An asparagine at the start of a helix is the landmark of this site, with a glycine-containing loop and several charged side chains nearby. It belongs to the target, an HTH luxR-type domain-containing protein from Alkalicoccus, and the sequence shown may be a single domain of that protein.

Target sequence: MRVLIGVNHALMRYGLIQLIKDVHEVEYIVTAESKEEVLKALRKYPFDYLFIHEAIPGALNFSSIVQEGEPELHIVFIAESSVNEMKQRVSVVQESMDIDSWMRALTRIMKGERIRRSAVQEELEMAGGLSSRETEVFQLKLEGYSVRDSARFLGIKSKTVENHRRNISKKLHLKSNKDWIKKGRELGYL

The starting design is a helical minibinder of 63 residues: GRELLRIMEIYAASEEAGSKEERRRLLSQALREARRLRREVGPDEDIDELLAELEAAEAAAAQ

All structures and all shifts in binding described here are computed, and none has been checked by measurement. Each mutant is made from the current lead, meaning the best design so far, and is compared with it.

At the start, the binder's first helix lies across target L142, E143, N177 (the landmark asparagine), K178 and I181. From the third helix, binder D46 reaches target S146, V147 and R165, while binder L50 and E53 meet N177.

## Mutant 1: L50Q

What happens when L50Q puts a polar amide in place of a leucine in the binder's third helix?

Result: Computed binding goes down. Binder L50 packs against target N177, whereas the glutamine mutant cannot be placed on the target with confidence. Pairing one amide with another may look attractive, but the leucine's contact is one of packing, and a flexible polar side chain probably supplies that less well. The starting design remains the current lead.

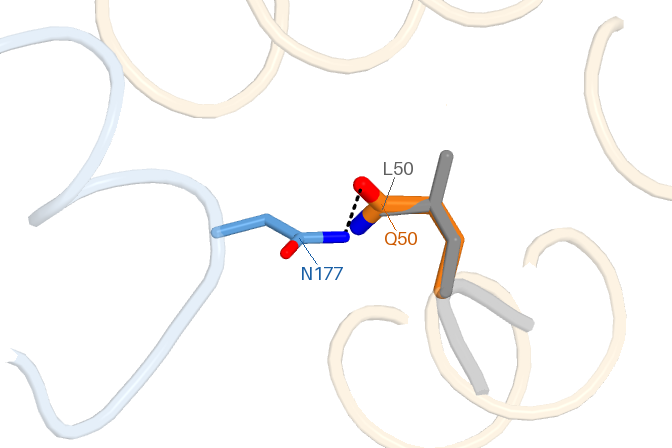
L50Q beside target N177, with the old side chain in gray, the new one in orange and target residues in blue. Throughout, dashed lines are the polar contacts of just the one model drawn; a bond that most other predictions lack is treated as absent in the text.

## Mutant 2: D46E

D46E keeps a negative charge in the third helix and lengthens the side chain by one carbon. How does the design respond?

Result: Computed binding goes down sharply. Binder D46 packs against target S146, hydrogen-bonds to the backbone of V147 and forms a salt bridge with R165. With glutamate there is no reliable pose. The likely lesson is that reach matters as well as charge: a backbone partner has little freedom to move, and a longer side chain may overshoot it. D46 stays.

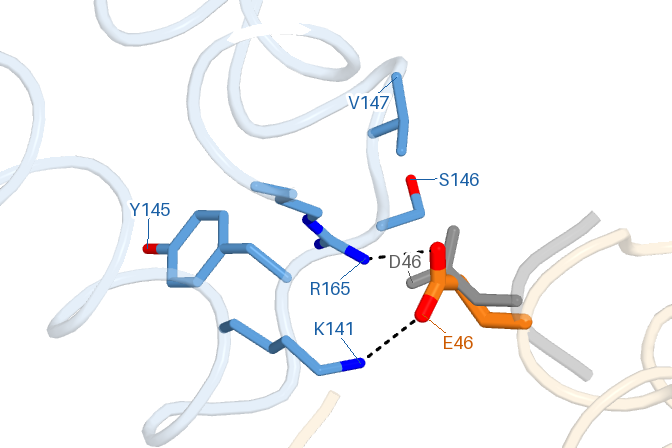
D46E with target S146, V147 and R165.

## Mutant 3: L50Y

What does L50Y, an aromatic ring in place of the third-helix leucine, do to the design?

Result: Computed binding goes up by a wide margin. Binder Y50 packs against target N177, as the leucine does, but the whole pose shifts. Binder R2 now rests on target Y145, and the backbone of binder L4 hydrogen-bonds to that of target G144. Binder E3 also comes near the like-charged target D149. In exchange, binder L5, E9 and Y11 give up their packing on target L142, I181 and N177, respectively.

A broad, flat ring may cover the asparagine better than leucine or glutamine can, and much of the benefit may come from reseating the binder's N-terminus against the target loop. This mutant becomes the current lead.

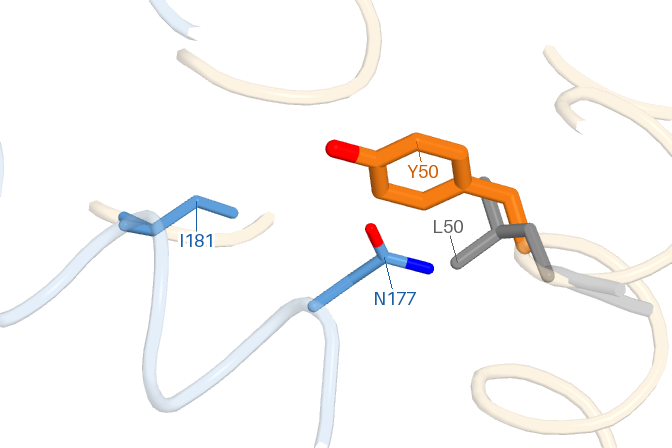
L50Y with target N177 and I181.

## Mutant 4: L4V

How does the current lead take L4V, a shorter, beta-branched side chain at the start of the first helix?

Result: A large fall in computed binding follows. Binder L4 packs against target G144 and S146 and makes the backbone hydrogen bond to G144, while the valine mutant has no dependable placement. Valine has the same backbone groups, so the side chain presumably helps hold them in position. It may be too short to lie along the loop, and it is also less suited to a helix. L4 is kept.

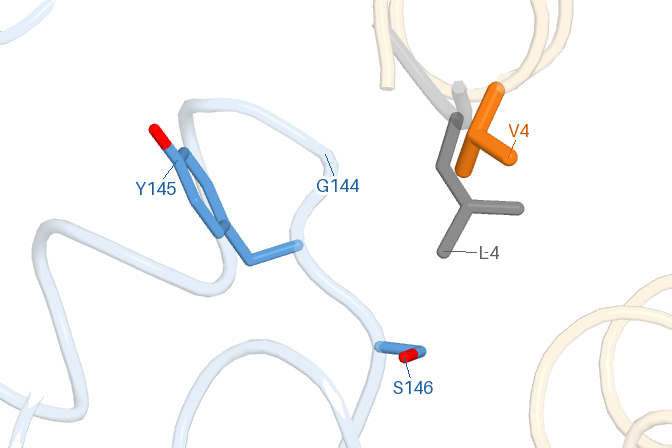
L4V beside target G144, Y145 and S146.

## Mutant 5: M8Y and Y50L

M8Y puts a ring in the first helix, while Y50L restores the original leucine in the third. What is their joint effect?

Result: Together they send computed binding far down. Binder M8 packs against a hydrophobic patch made of target L142, I181 and L190. Y8 keeps I181 from that patch and forms a hydrogen bond to target K141. Binder L50 still packs on N177, and binder L5 picks up target E143.

The features that arrived with Y50 disappear: R2 on target Y145, the L4 backbone bond to G144, and the approach of E3 to D149. Removing Y50 could therefore explain much of the fall, although a rigid ring may also fit the patch less well than flexible methionine. The two effects cannot be separated, and neither change is kept.

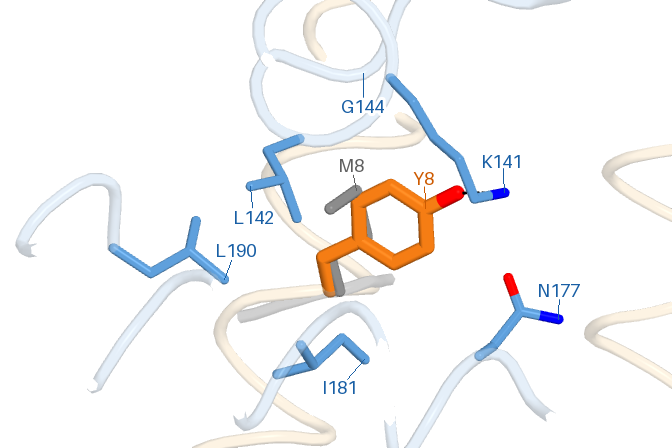
M8Y with target K141, L142, I181 and L190.

## Mutant 6: L4S

L4S places a small hydroxyl side chain at the start of the first helix. Which way does the prediction move?

Result: Computed binding goes down steeply. The leucine's packing on target G144 and S146 and its backbone bond to G144 give way to an uncertain pose. Serine could in principle hydrogen-bond to a loop, but it offers very little nonpolar surface. Together with valine, it suggests that this position needs enough side chain to cover the loop. The current lead is unchanged.

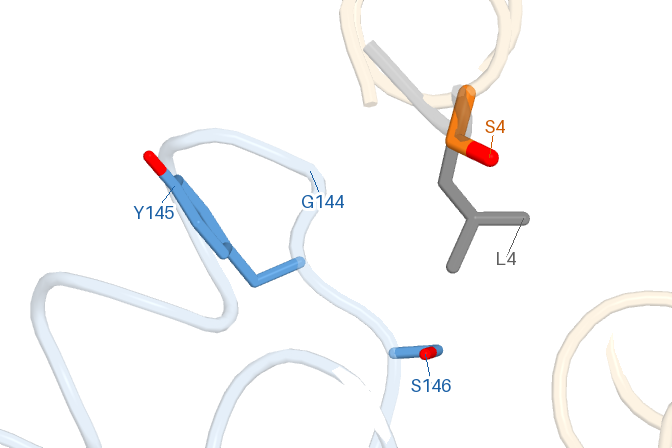
L4S next to target G144, Y145 and S146.

## Mutant 7: E15K and E49L

What follows when E15K reverses a charge in the first helix and E49L removes one from the third?

Result: The pair brings a heavy drop in computed binding. In the current lead, binder E15 packs against target K178, and binder E49 only grazes target N177. The mutant yields no trustworthy pose. A lysine next to K178 could be repelled, and leucine cannot hydrogen-bond to an asparagine side chain, but either change or both could be responsible. Both glutamates stay.

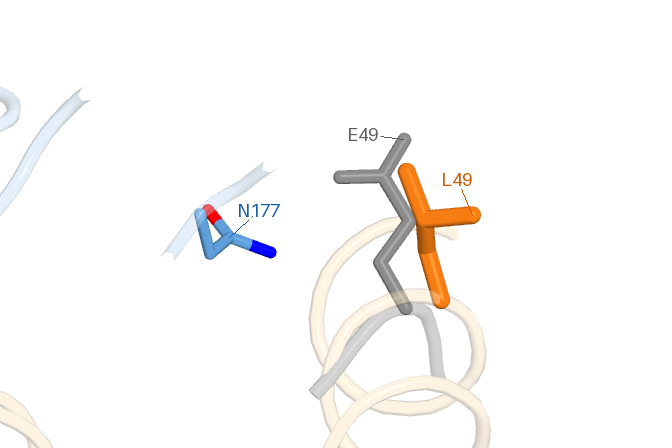
E49L near target N177, with the mutant laid onto the earlier design's pose.

## Mutant 8: L4V and E16Q

Suppose L4V is combined with E16Q, which neutralizes an acid farther along the first helix. How does that compare?

Result: Computed binding goes down a long way. The current lead has L4 on target G144 and S146 and a salt bridge from binder E16 to target R185, but this mutant's position on the target is unresolved. Glutamine lacks the charge for that bridge. However, L4V causes a large fall on its own, so the outcome says little about the value of E16. Neither change is carried forward.

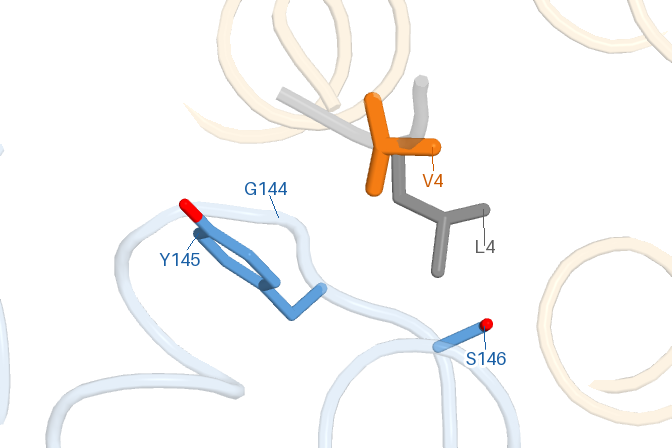
L4V with target G144, Y145 and S146.

## Mutant 9: E3F and E45D

E3F puts an aromatic residue in the binder's N-terminal loop, and E45D shortens an acid in the third helix. What do they do together?

Result: Computed binding goes up. Binder E3 sits near target D149, an acid facing an acid, whereas F3 removes that pairing and packs against target S146. Binder D45 remains close to the like-charged target E162, just as E45 is. The contacts make position 3 the more plausible source of the gain, though neither change is tested alone. Both enter the current lead, alongside Y50.

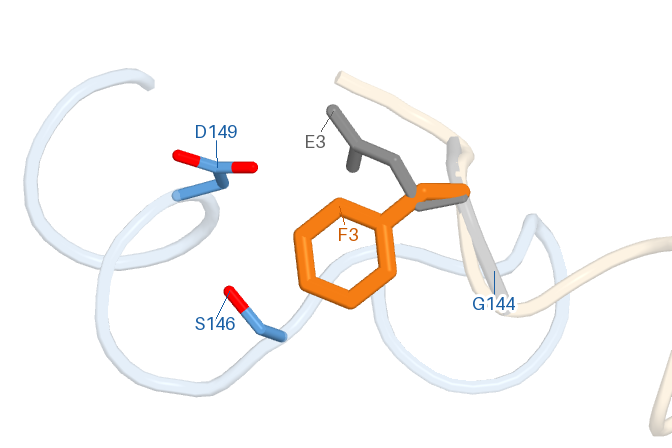
E3F with target G144, S146 and D149.

## Mutant 10: R2Y

What is the effect of R2Y, which trades a long, positive side chain in the N-terminal loop for an aromatic one?

Result: This change takes computed binding down. Binder R2 packs against target Y145, and Y2 keeps that contact while adding G144, so the contacts do not explain the loss. Arginine's charge or flexibility may help near a loop flanked by target E143 and D149, but that is conjecture. R2 is retained.

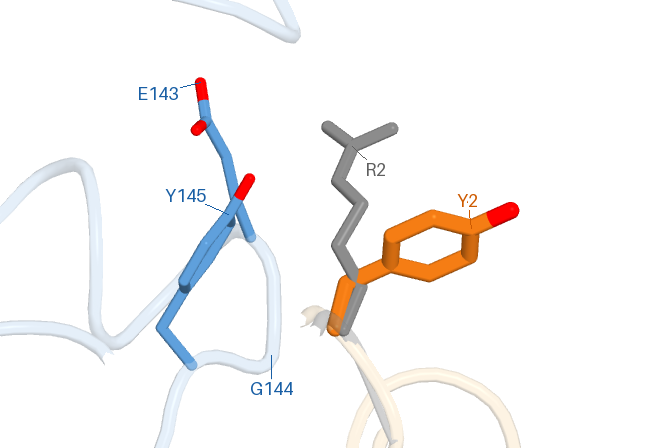
R2Y beside target E143, G144 and Y145.

## Mutant 11: F3D and E15H

How does the design fare with F3D in the N-terminal loop and E15H in the first helix?

Result: With both in place, computed binding goes down. Binder F3 packs on target S146. D3 instead makes a backbone hydrogen bond with G144 and brings a negative charge back near D149. Binder H15 keeps the glutamate's packing on target K178 and adds I181.

The new contacts evidently do not make up for what is lost. Repulsion at position 3 is a reasonable suspect, but so is the loss of an acid beside K178. The current lead stands.

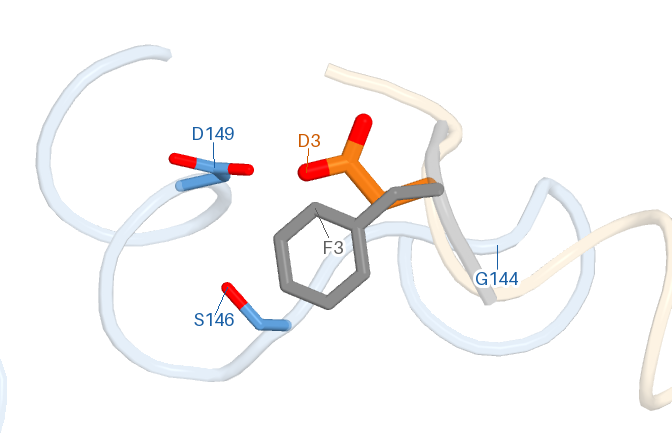
F3D with target G144, S146 and D149.

## Mutant 12: L4F

L4F offers a larger, aromatic side chain at the start of the first helix. What comes of it?

Result: Computed binding goes down substantially. Binder F4 keeps the leucine's packing on target G144 and S146, as well as the backbone bond to G144. The losses lie elsewhere: binder F3 leaves S146, and binder E49 loses the hydrogen bond it makes to target N177 in the current lead.

The ring may crowd its neighbor and nudge the binder out of place. Since valine, serine and phenylalanine all fare much worse, leucine's particular size and shape seem to matter, and L4 stays.

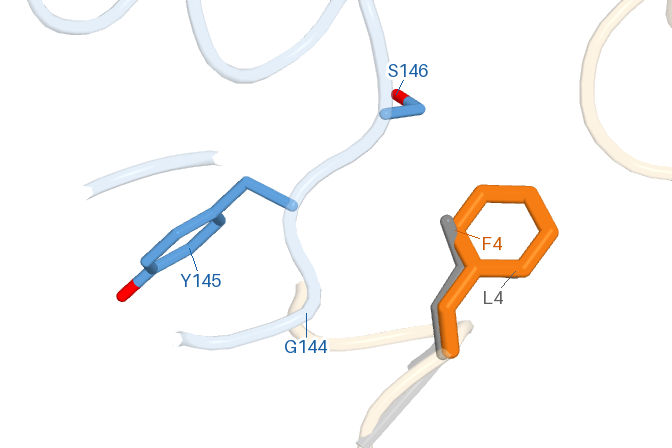
L4F against target G144, Y145 and S146.

## Mutant 13: L5W

What happens when L5W introduces the bulkiest side chain one step farther into the first helix?

Result: Computed binding moves down. Binder L5 only brushes target L142, E143, G144 and L190, while W5 packs against E143 and L190. Closer contact brings no predicted benefit here, and the contacts give no clear reason. Covering the charged E143 with a large ring could carry a cost. The current lead keeps L5.

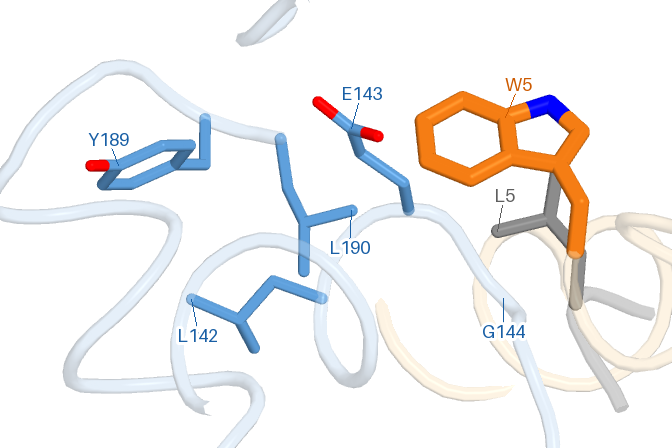
L5W among target L142, E143, G144 and L190.

## Mutant 14: F3E and E15Q

F3E returns the original acid to the N-terminal loop, and E15Q swaps a first-helix acid for its amide. Where does that leave the design?

Result: Computed binding ends up far down. Binder F3 packs on target S146, but E3 finds no stable partner. Binder Q15 still packs against target K178. Although binder L5 gains target E143, the hold on the loop loosens: R2 leaves Y145, and L4 loses both its backbone bond to G144 and its packing on S146.

This fits the idea that F3 steadies the N-terminus. Yet the earlier lead holds the loop with E3, so the lost charge at position 15 may contribute too. Neither change is adopted.

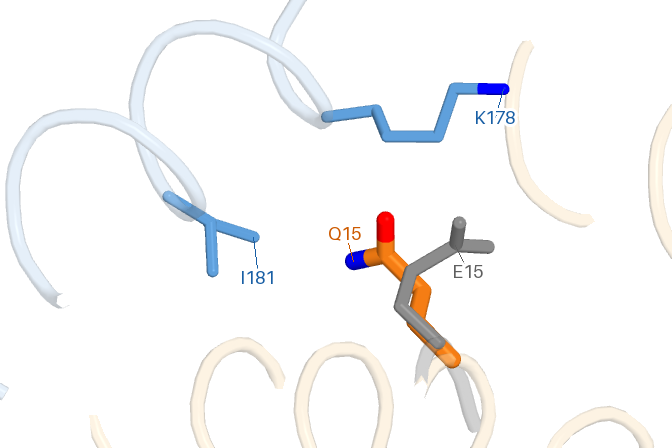
E15Q with target K178 and I181.

## Mutant 15: E53T

What does E53T, a short, neutral side chain in place of a third-helix glutamate, do to the prediction?

Result: Computed binding goes down severely. Binder E53 hydrogen-bonds to the backbone of target N177 and K178, and it also bonds to and packs against N177 itself. No convincing pose emerges with threonine. Backbone NH groups at the start of a helix are natural partners for a carboxylate, and threonine probably lacks both the reach and the charge to take over. E53 is kept.

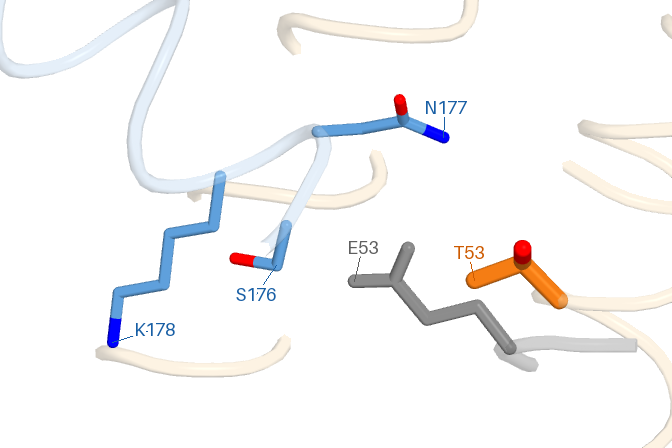
E53T with target S176, N177 and K178.

## The final design

The best design overall is mutant 9, which carries E3F, E45D and L50Y. Its computed binding is far above that of the starting design, and its interface is predicted with confidence.

Final sequence: GRFLLRIMEIYAASEEAGSKEERRRLLSQALREARRLRREVGPDDDIDEYLAELEAAEAAAAQ

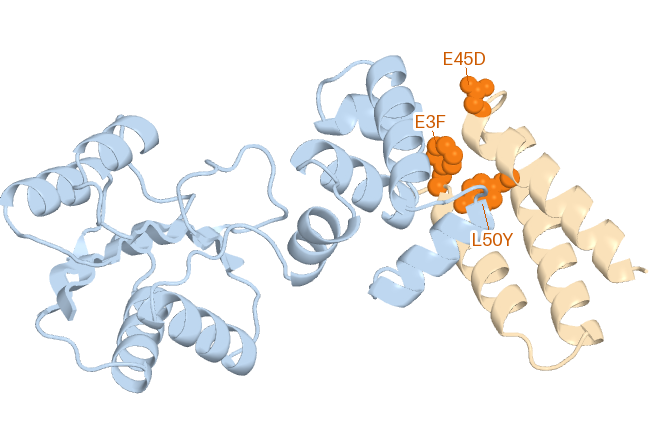
The whole final complex, with the target in pale blue, the binder in pale orange and the side chains that differ from the start as orange spheres.

## What this target wants from a binder

The predictions favor two precisely placed acids on the binder's third helix. Aspartate at 46 meets the backbone of target V147 and the charge of R165, and glutamate at 53 meets the backbone of N177 and K178. Lengthening the first or replacing the second with threonine is predicted to be very costly. Between them, tyrosine is the best residue tried at 50, packing on N177, with binder E49 adding a hydrogen bond to the same asparagine.

Along the target loop from G144 to S146, the predictions favor arginine over tyrosine at binder position 2 and leucine over smaller or larger replacements at 4. They also lean toward phenylalanine rather than an acid at 3, near target D149, although that position only ever changes together with another.

In the modelled first helix, M8 covers target L142, I181 and L190, Y11 lies against K178 and I181, and A12 packs on R185. Binder E15 and E16 place acids beside target K178 and R185. These residues are reasonable to keep, but their individual worth is not established. Nor is that of D45, which still faces the like-charged target E162.

Finally, the predictions argue against adding bulk simply to gain contact. Aromatic replacements at binder positions 2, 4 and 5 all keep or extend their local contacts, yet computed binding goes down each time.